Nanobody variants against an MDMPI C-terminal domain-containing protein

The target was an MDMPI C-terminal domain-containing protein from Streptomyces.

Target sequence: MHRYDAEAARGGTPSPIAPDFAVDGIDELLRGFHARSRSRLRSEEPRVLRVRAVDAGPDAVWTVRLSAEPPVTVRTAEGPAEAELSGPADRLYLALWNRTEVPRVTGDASLAALWRERAGI

Starting nanobody, numbered sequentially along the chain: QVQLVESGGGLVQAGGSLRLSCAASGFTFGIVAMRWYRQAPGKEREWVAAIFVGDGSTYYADSVKGRFTISRDNAKNTVYLQMNSLKPEDTAVYYCNVNAWINEENGERYWGQGTQVTVSA

Predicted starting complex, target first:
């Protein structure tokens, strides 16, 4: 197991990235970076995307509302979504930065394509 | 099984109003968004309005902003589209839509049969 060292400032993480650290990174990307006006992630038709880190407990899930406005993300598994991007937290983190393929895509694949097109560039 | 039933269409003069209803049933999950689309003869189906049922947030296509209002009666699982200041360009079959992820492997789009709106000059 499992948790990051209590001293987050050590910088180094084991390879692979520990799940708690990757979850924090996903949360900052989704609720921080992409919530700003600089994010290019937009959809004129409102869409709902779920992101789930399968190895980091039940709270490691995000629901992203896409619209013509900056995205709004809440930590919830409730309600339906049109697509889900999922996988181990460390791999999911890299995929959300468009560095690797998404480990698993379920639902409407065009929503994963939207992410790849708009979110990392 | 999900069922969507639209009603309220008809013939109206330009400048007039109509109210469409979409009665939804058969959901075992929470609905994230319900939407109206329309399709004019010879054209692609286009998105018109959406409501996120959890918090009531509403979104509109630019072509209908200020004229159409989407709303929901949660007790009846019904969504409404109030269409004011109608124009001949609004003539179309109007469809109700919900996108629900039913299981981990699939996202599904559900459509009603549509209701015809005809706006005479």
């Amino acid at each position: 197991m499992h948790r990051y060292d209590a001293e987050a400032a050590r910088g180094g993480t084991p390879s692979p990235i520990a799940p708690d650290f990757a979850v924090d990174g996903i949360d900052e990307l989704l609720r921080g970076f992409h919530a700003r006006s600089r994010s290019r992630l937009r959809s004129e038709e409102p869409r709902v995307l779920r992101v789930r880190a399968v190895d980091a407990g039940p709270d490691a899930v995000w629901t992203v509302r896409l619209s013509a406005e900056p995205p709004v993300t809440v930590r919830t598994a409730e309600g339906p979504a049109e697509a889900e991007l999922s996988g181990p937290a460390d791999r999911l983190y890299l995929a959300l930065w468009n560095r690797t393929e998404v480990p698993r895509v379920t639902g409407d694949a065009s929503l994963a394509a939207l992410w790849r097109e708009r979110a990392g560039i | 099984q999900v069922q969507l039933v639209e009603s309220g269409g008809g013939l109206v003069q330009a400048g007039g109003s109509l109210r469409l209803s979409c009665a939804a049933s058969g959901f075992t999950f929470g609905i994230v968004a319900m939407r109206w689309y329309r399709q004019a003869p010879g054209k692609e189906r286009e998105w018109v309005a959406a409501i996120f049922v959890g918090d009531g947030s509403t979104y509109y296509a630019d072509s209908v902003k200020g004229r159409f209002t989407i709303s929901r009666d949660n007790a009846k699982n019904t969504v409404y589209l109030q269409m004011n200041s109608l124009k001949p360009e609004d003539t179309a079959v109007y469809y109700c839509n919900v996108n629900a992820w039913i299981n981990e492997e699939n996202g599904e789009r559900y459509w009603g049969q549509g209701t015809q709106v005809t706006v005479s000059a």

Every structure and every effect on binding described here was computed rather than measured.

The first variant combined Tyr59 to Arg in CDR2 with Ala100 to Asp in CDR3, and in the model it appeared to impair binding greatly. Tyr59 had rested against the target's Pro46 and Ser67, and Ala100 against its Pro80. The variant could not be placed reliably on the target. Charges may have been poorly suited to these proline contacts, but neither substitution could be blamed individually. The starting design remained the incumbent.

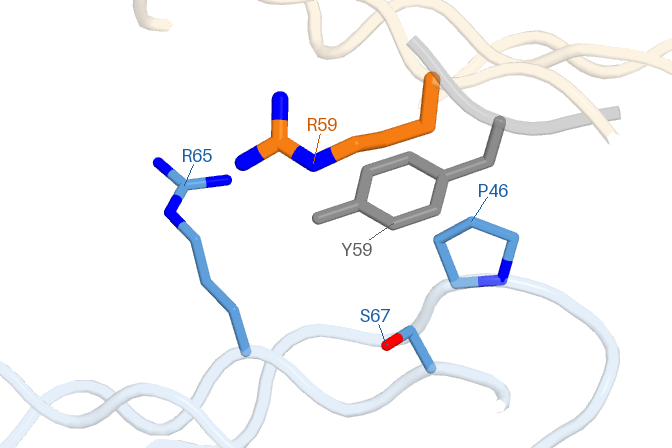
Tyr59 to Arg near the target's Pro46, Arg65 and Ser67, with the old side chain in gray, the new one in orange and target residues in blue. Each close-up shows one of several predicted models, with close polar atoms joined by dashes; some don't hold up in repeat predictions, and the text doesn't count them.

When Arg109 to Phe was introduced in CDR3, the predicted verdict for binding was impairment. The arginine had formed a salt bridge with the target's Asp108, despite lying near the like-charged target Arg47. No dependable binding geometry emerged with phenylalanine, which suggested that the salt bridge was worth more than relief from the repulsion. The substitution was dropped.

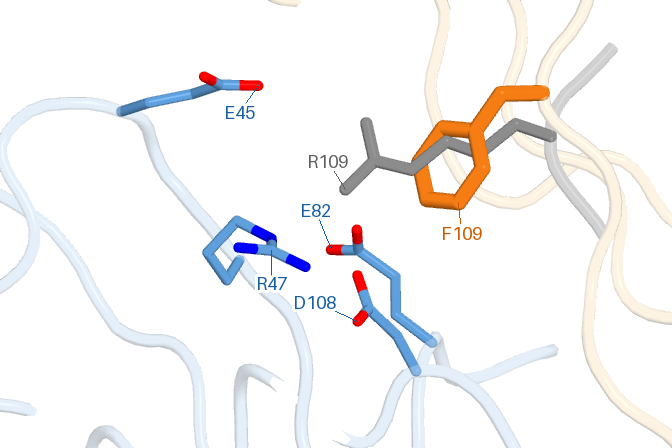
Arg109 to Phe, with the target's Glu45, Arg47, Glu82 and Asp108.

Upon substitution of the binder's Gly107 to Asp in CDR3, the complex was predicted to form about as readily. The glycine had only grazed the target's own Gly107. Aspartate lay against that residue and target Asp108, bringing negative charges together. Elsewhere, binder Ser57 gained a hydrogen bond to target Arg65 and binder Glu104 a salt bridge with target Arg104, while binder Asp62 approached the like-charged target Glu44. Gains and repulsions may have cancelled, and the incumbent stayed.

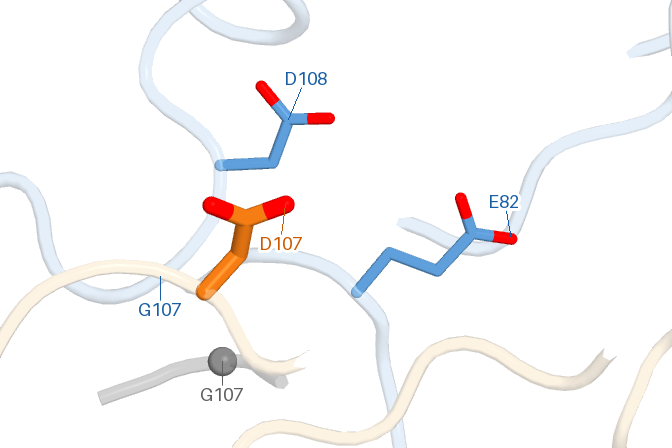
The binder's Gly107 to Asp, with the target's Glu82, Gly107 and Asp108.

Once Arg35 to Tyr was in CDR1, predicted affinity was higher. Arginine had made salt bridges with the target's Glu45 and Glu82 and a hydrogen bond to its Pro46 backbone. Tyrosine kept that hydrogen bond and leaned on Glu45 and Pro46. The binder shifted, so that its Phe52 replaced Val32 and Ala100 against target Pro80, its Tyr59 hydrogen-bonded to target Arg65, and its Asp62 neared target Glu44. The new fit apparently more than repaid the lost salt bridges. This variant became the incumbent.

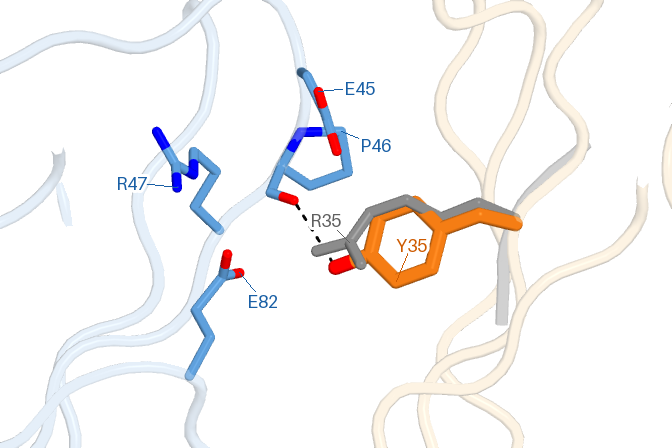
Arg35 to Tyr, with the target's Glu45, Pro46, Arg47 and Glu82.

Ile31 to Val in CDR1, together with Ala50 to Arg in CDR2, greatly weakened the predicted interaction. Ile31 had merely brushed the target's Gly79 and Pro80, whereas Ala50 had sat directly against its Pro46. The model gave no trustworthy arrangement for the new complex. Crowding by a long, charged side chain at Pro46 was a plausible cause, though the two effects were not separated. Neither substitution was kept.

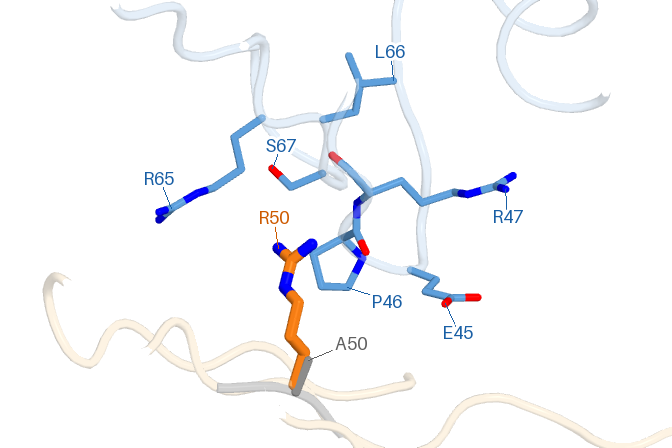
Ala50 to Arg, with the variant laid onto the earlier design's pose beside the target's Glu45, Pro46, Arg47 and Arg65.

Ala50 to Ser was modeled next, and it appeared to impair binding severely. Alanine's methyl group had met the ring of the target's Pro46, and with serine the binder's position became uncertain. Since serine is only slightly larger, the result suggested that this spot tolerated polarity poorly, which would also fit the arginine variant. Ala50 was retained.

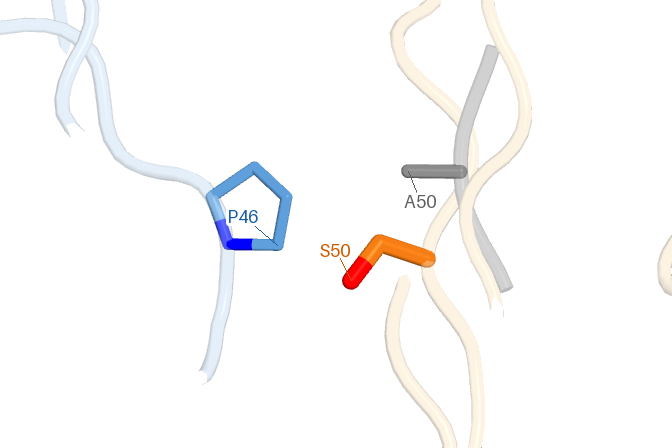
Ala50 to Ser beside the target's Pro46.

With Asn99 to Phe introduced in CDR3, the computed verdict was improvement. Asparagine had touched only the target's Glu82, while the phenyl ring also reached target Gly107 and Asp108 in a neighboring loop. The binder moved again. Its Trp101 gained a hydrogen bond to the backbone of target Ala81 and contact with target Thr106, its Tyr35 left target Glu45, and its Asp62 drew away from target Glu44. Broader coverage of the two loops probably helped. This variant, carrying Tyr35 and Phe99, became the incumbent.

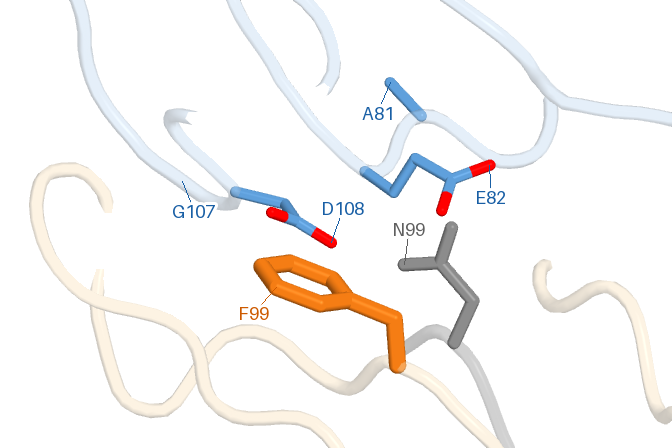
Asn99 to Phe, with the old binder laid onto the new pose near the target's Ala81, Glu82, Gly107 and Asp108.

Upon substitution of Arg109 to Met, the modeled complex formed far less readily. By now the arginine formed salt bridges with both Glu82 and Asp108 of the target, still close to target Arg47. Methionine is long and flexible but uncharged, and no convincing complex was obtained with it. As with phenylalanine, the likely problem was the loss of a positive partner for this acidic patch. Arg109 stayed.

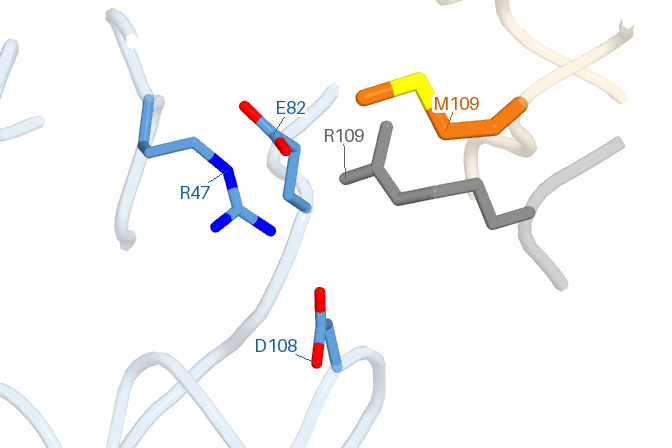
Arg109 to Met, with the target's Arg47, Glu82 and Asp108.

Once Ala33 to Val in CDR1 and Tyr59 to Phe in CDR2 were in the sequence, affinity was expected to be higher. Alanine had scarcely reached the target's Pro80, and the larger valine settled against it. Phe59 preserved the ring contacts with target Pro46 and Ser67. Binder Tyr35 gained contact with target Glu82 as binder Trp101 lost it, framework Tyr37 gained a hydrogen bond to target Arg47, and binder Ser57 lost its bond to target Arg65. Better nonpolar packing was a reasonable explanation, but the credit could not be divided. Both substitutions joined Tyr35 and Phe99 in the new incumbent.

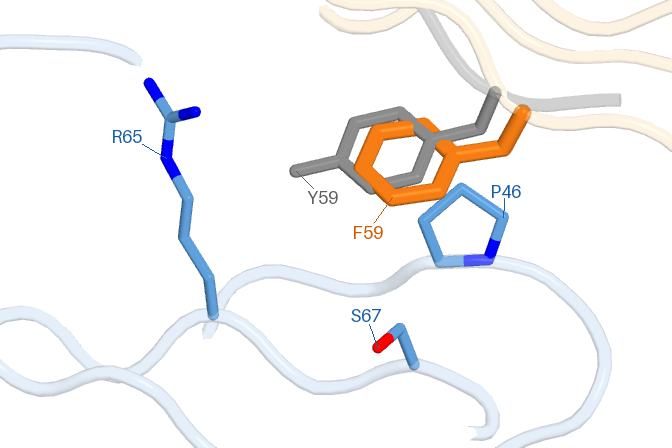
Tyr59 to Phe, with the target's Pro46, Arg65 and Ser67.

The CDR3 pair Phe99 to Tyr and Trp101 to Lys weakened the computed interaction. Tyr99 still met the target's Glu82 and Asp108 but no longer its Gly107. Trp101 had hydrogen-bonded to the target's Ala81 backbone and covered its Ala81, Ala83, Thr106 and Gly107, whereas lysine only skimmed Ala81. Binder Tyr35 also let go of target Glu82, and binder Tyr37 of target Arg47. The thinner interface probably accounted for the decline, and the pair was discarded.

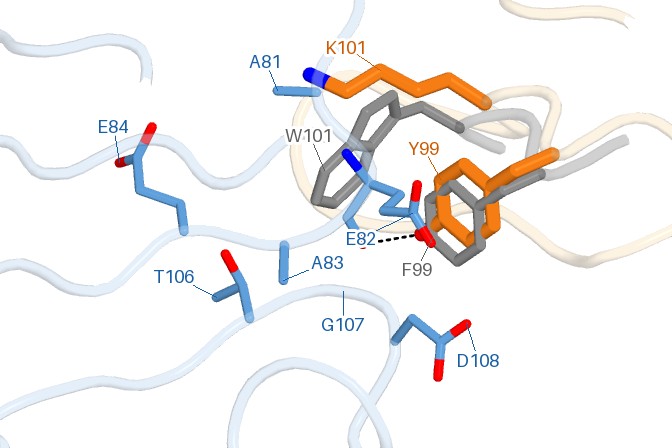
Phe99 to Tyr and Trp101 to Lys, with the target's Ala81 through Glu84 and Thr106 through Asp108.

Tyr35 to Gly appeared to impair binding greatly in the model. The tyrosine had spanned the target's Pro46 and Glu82, touching both and hydrogen-bonding to Glu82 and the Pro46 backbone. Glycine held no lasting contact, and the bond from binder Tyr37 to target Arg47 disappeared too. Position 35 seemed to need a side chain long enough to connect these two loops. The incumbent was unchanged.

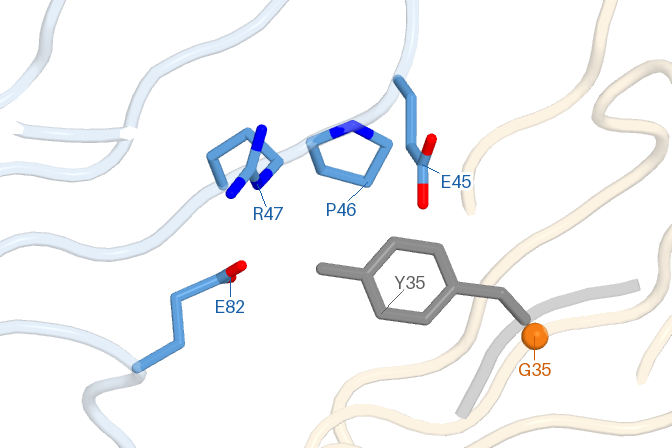
Tyr35 to Gly, with the target's Glu45, Pro46, Arg47 and Glu82.

When Phe99 to Tyr was introduced alone, the predicted verdict was a large impairment. The ring left the target's Gly107 and Asp108 and lay against its Pro80, Ala81 and Glu82, while binder Tyr37 lost its bond to target Arg47. Both Tyr99 variants lost contact with target Gly107, so the hydroxyl may not have fitted the site that phenylalanine occupied. The contacts did not explain why the decline was milder alongside Lys101. Phe99 was kept.

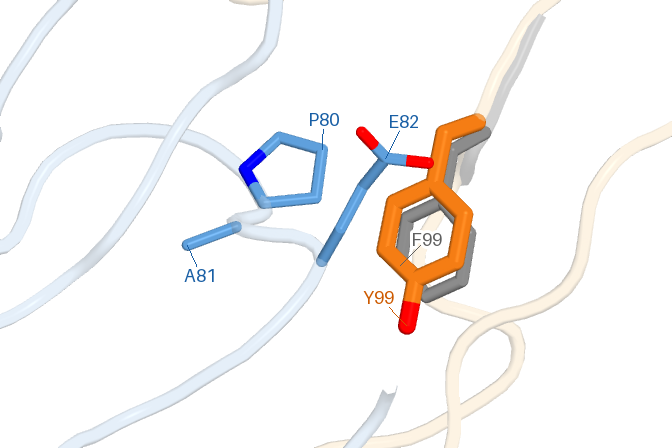
Phe99 to Tyr, with the old binder laid onto the new pose near the target's Pro80, Ala81 and Glu82.

Upon substitution of Phe52 to Val in CDR2, the complex was computed to form about as readily. Phenylalanine had touched the target's Pro46, Val48, Arg65 and Pro80, and valine retained only Arg65. The contacts did not account for so little change, although other binder residues still covered both prolines. The substitution was not carried forward.

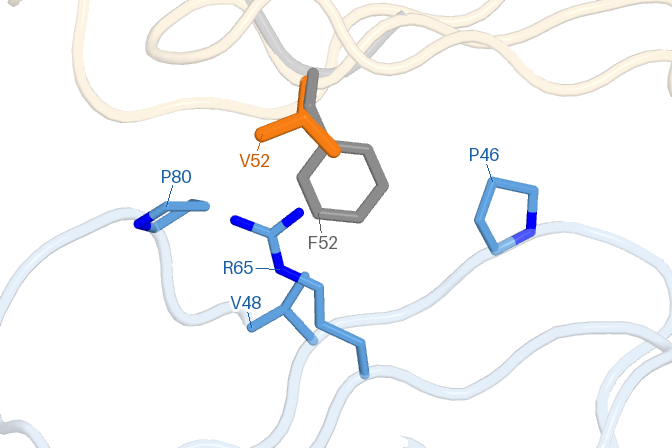
Phe52 to Val, with the target's Pro46, Val48, Arg65 and Pro80.

Once Tyr35 to Asn and Phe99 to Leu were in place, predicted affinity was much lower. The short asparagine made no stable contact where tyrosine had linked the target's Pro46 and Glu82. Leucine kept Glu82 but traded target Gly107 and Asp108 for Val48 and Pro80. In the shifted complex, binder Ile31, Trp101 and Asn106 gained contacts with target Gly79, Pro80 and Thr106, respectively. Binder Val33 and Phe52 left Pro80, and binder Tyr37 lost target Arg47. Shrinking both aromatic residues seemed to unseat the binder, though their separate costs were unknown. The incumbent stood.

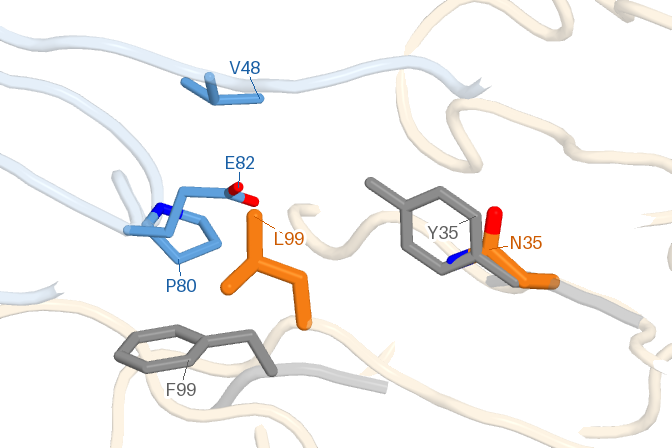
Phe99 to Leu and Tyr35 to Asn, with the old binder laid onto the new pose near the target's Val48, Pro80 and Glu82.

Tyr35 to Arg with Phe59 to Tyr, which restored two starting residues, left the predicted interaction essentially alone. Arg35 kept the bond to the target's Pro46 backbone and exchanged the ring contacts for salt bridges with target Glu45 and Glu82, at the price of lying near target Arg47. Tyr59 stayed on target Pro46 and Ser67 and hydrogen-bonded to target Arg65, as did binder Ser57. Binder Glu105 gained a backbone bond to target Gly107, binder Arg109 switched from Glu82 to Glu45, and binder Tyr37 lost its bond to Arg47. Tyrosine's earlier advantage at position 35 thus seemed to depend on its neighbors. The incumbent was retained.

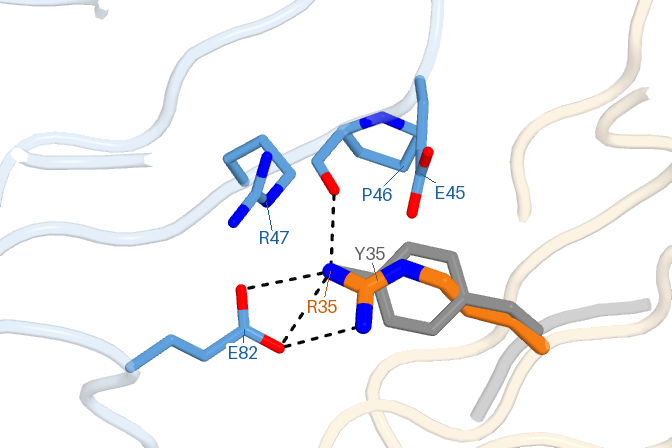
Tyr35 to Arg, with the target's Glu45, Pro46, Arg47 and Glu82.

Tyr35 to Trp and Phe52 to Gly were modeled together, and they appeared to impair binding severely. The complex could not be predicted with any assurance. Tryptophan may have been too bulky to reproduce tyrosine's bonds to the target's Pro46 and Glu82, while glycine removed even the contact with target Arg65 that valine had preserved. Either could have been responsible, and neither was kept.

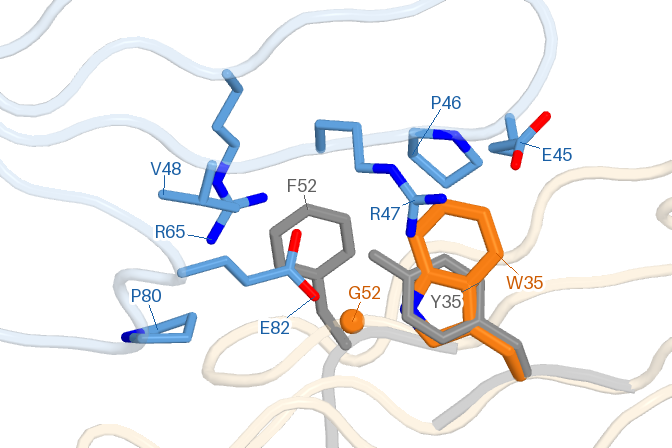
Tyr35 to Trp and Phe52 to Gly, with the variant laid onto the earlier design's pose near the target's Pro46, Val48, Arg65, Pro80 and Glu82.

With Trp101 to Tyr introduced, the predicted verdict was impairment. Tyrosine lost the hydrogen bond to the target's Ala81 backbone and made only glancing contact with target Ala81 through Glu84, Thr106 and Gly107. Binder Tyr37 lost its bond to target Arg47, and binder Glu105 no longer lay against target Arg104. An aromatic ring alone seemed insufficient, probably because the site suited the indole's breadth and its hydrogen-bond donor. Trp101 stayed.

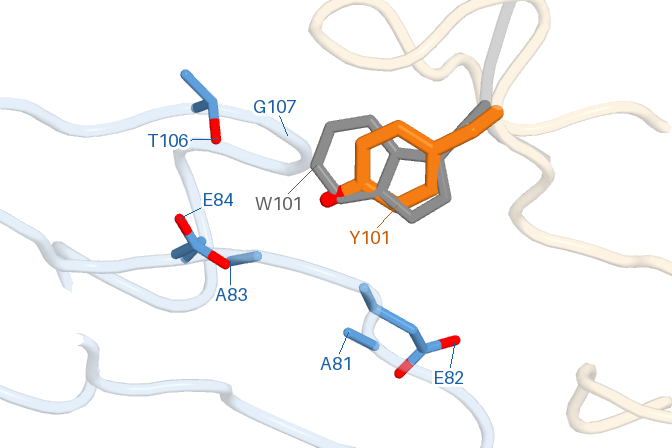
Trp101 to Tyr, with the target's Ala81 through Glu84, Thr106 and Gly107.

The best design overall carried Ala33 to Val, Arg35 to Tyr, Tyr59 to Phe and Asn99 to Phe. Its interface was modeled with confidence, and it was predicted to bind far better than the starting nanobody.

Final sequence: QVQLVESGGGLVQAGGSLRLSCAASGFTFGIVVMYWYRQAPGKEREWVAAIFVGDGSTFYADSVKGRFTISRDNAKNTVYLQMNSLKPEDTAVYYCNVFAWINEENGERYWGQGTQVTVSA

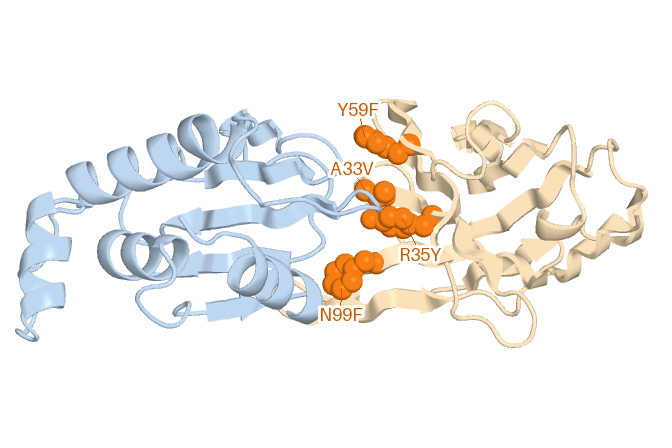
The whole final complex, with the target in pale blue, the binder in pale orange and the side chains that differ from the start as orange spheres.

The predictions favored a binder that surrounded the target's Pro46 with nonpolar surface, here from Trp47, a small Ala50 and an aromatic residue at 59, with Val33 against target Pro80. They favored a long hydrogen-bond donor at binder position 35 that reached both the Pro46 backbone and Glu82, either tyrosine or, in some settings, arginine. In CDR3 they favored Phe99 across the target's Glu82, Gly107 and Asp108, Trp101 over its Ala81, Ala83 and Thr106, and a positive Arg109 facing its Glu82 and Asp108. Binder Tyr37, Asp55 and Glu105 added polar links to target Glu45 and Arg47, to Arg65 and to Arg104, respectively, but were never varied.

Binder position 52 tolerated valine, and binder position 107 tolerated aspartate. The predictions argued against polar residues at 50, short side chains at 35, a hydroxyl on the ring at 99, smaller replacements for Trp101 and uncharged residues at 109. Charges at 59 and 100 were disfavored as a pair, as was tryptophan at 35 combined with glycine at 52.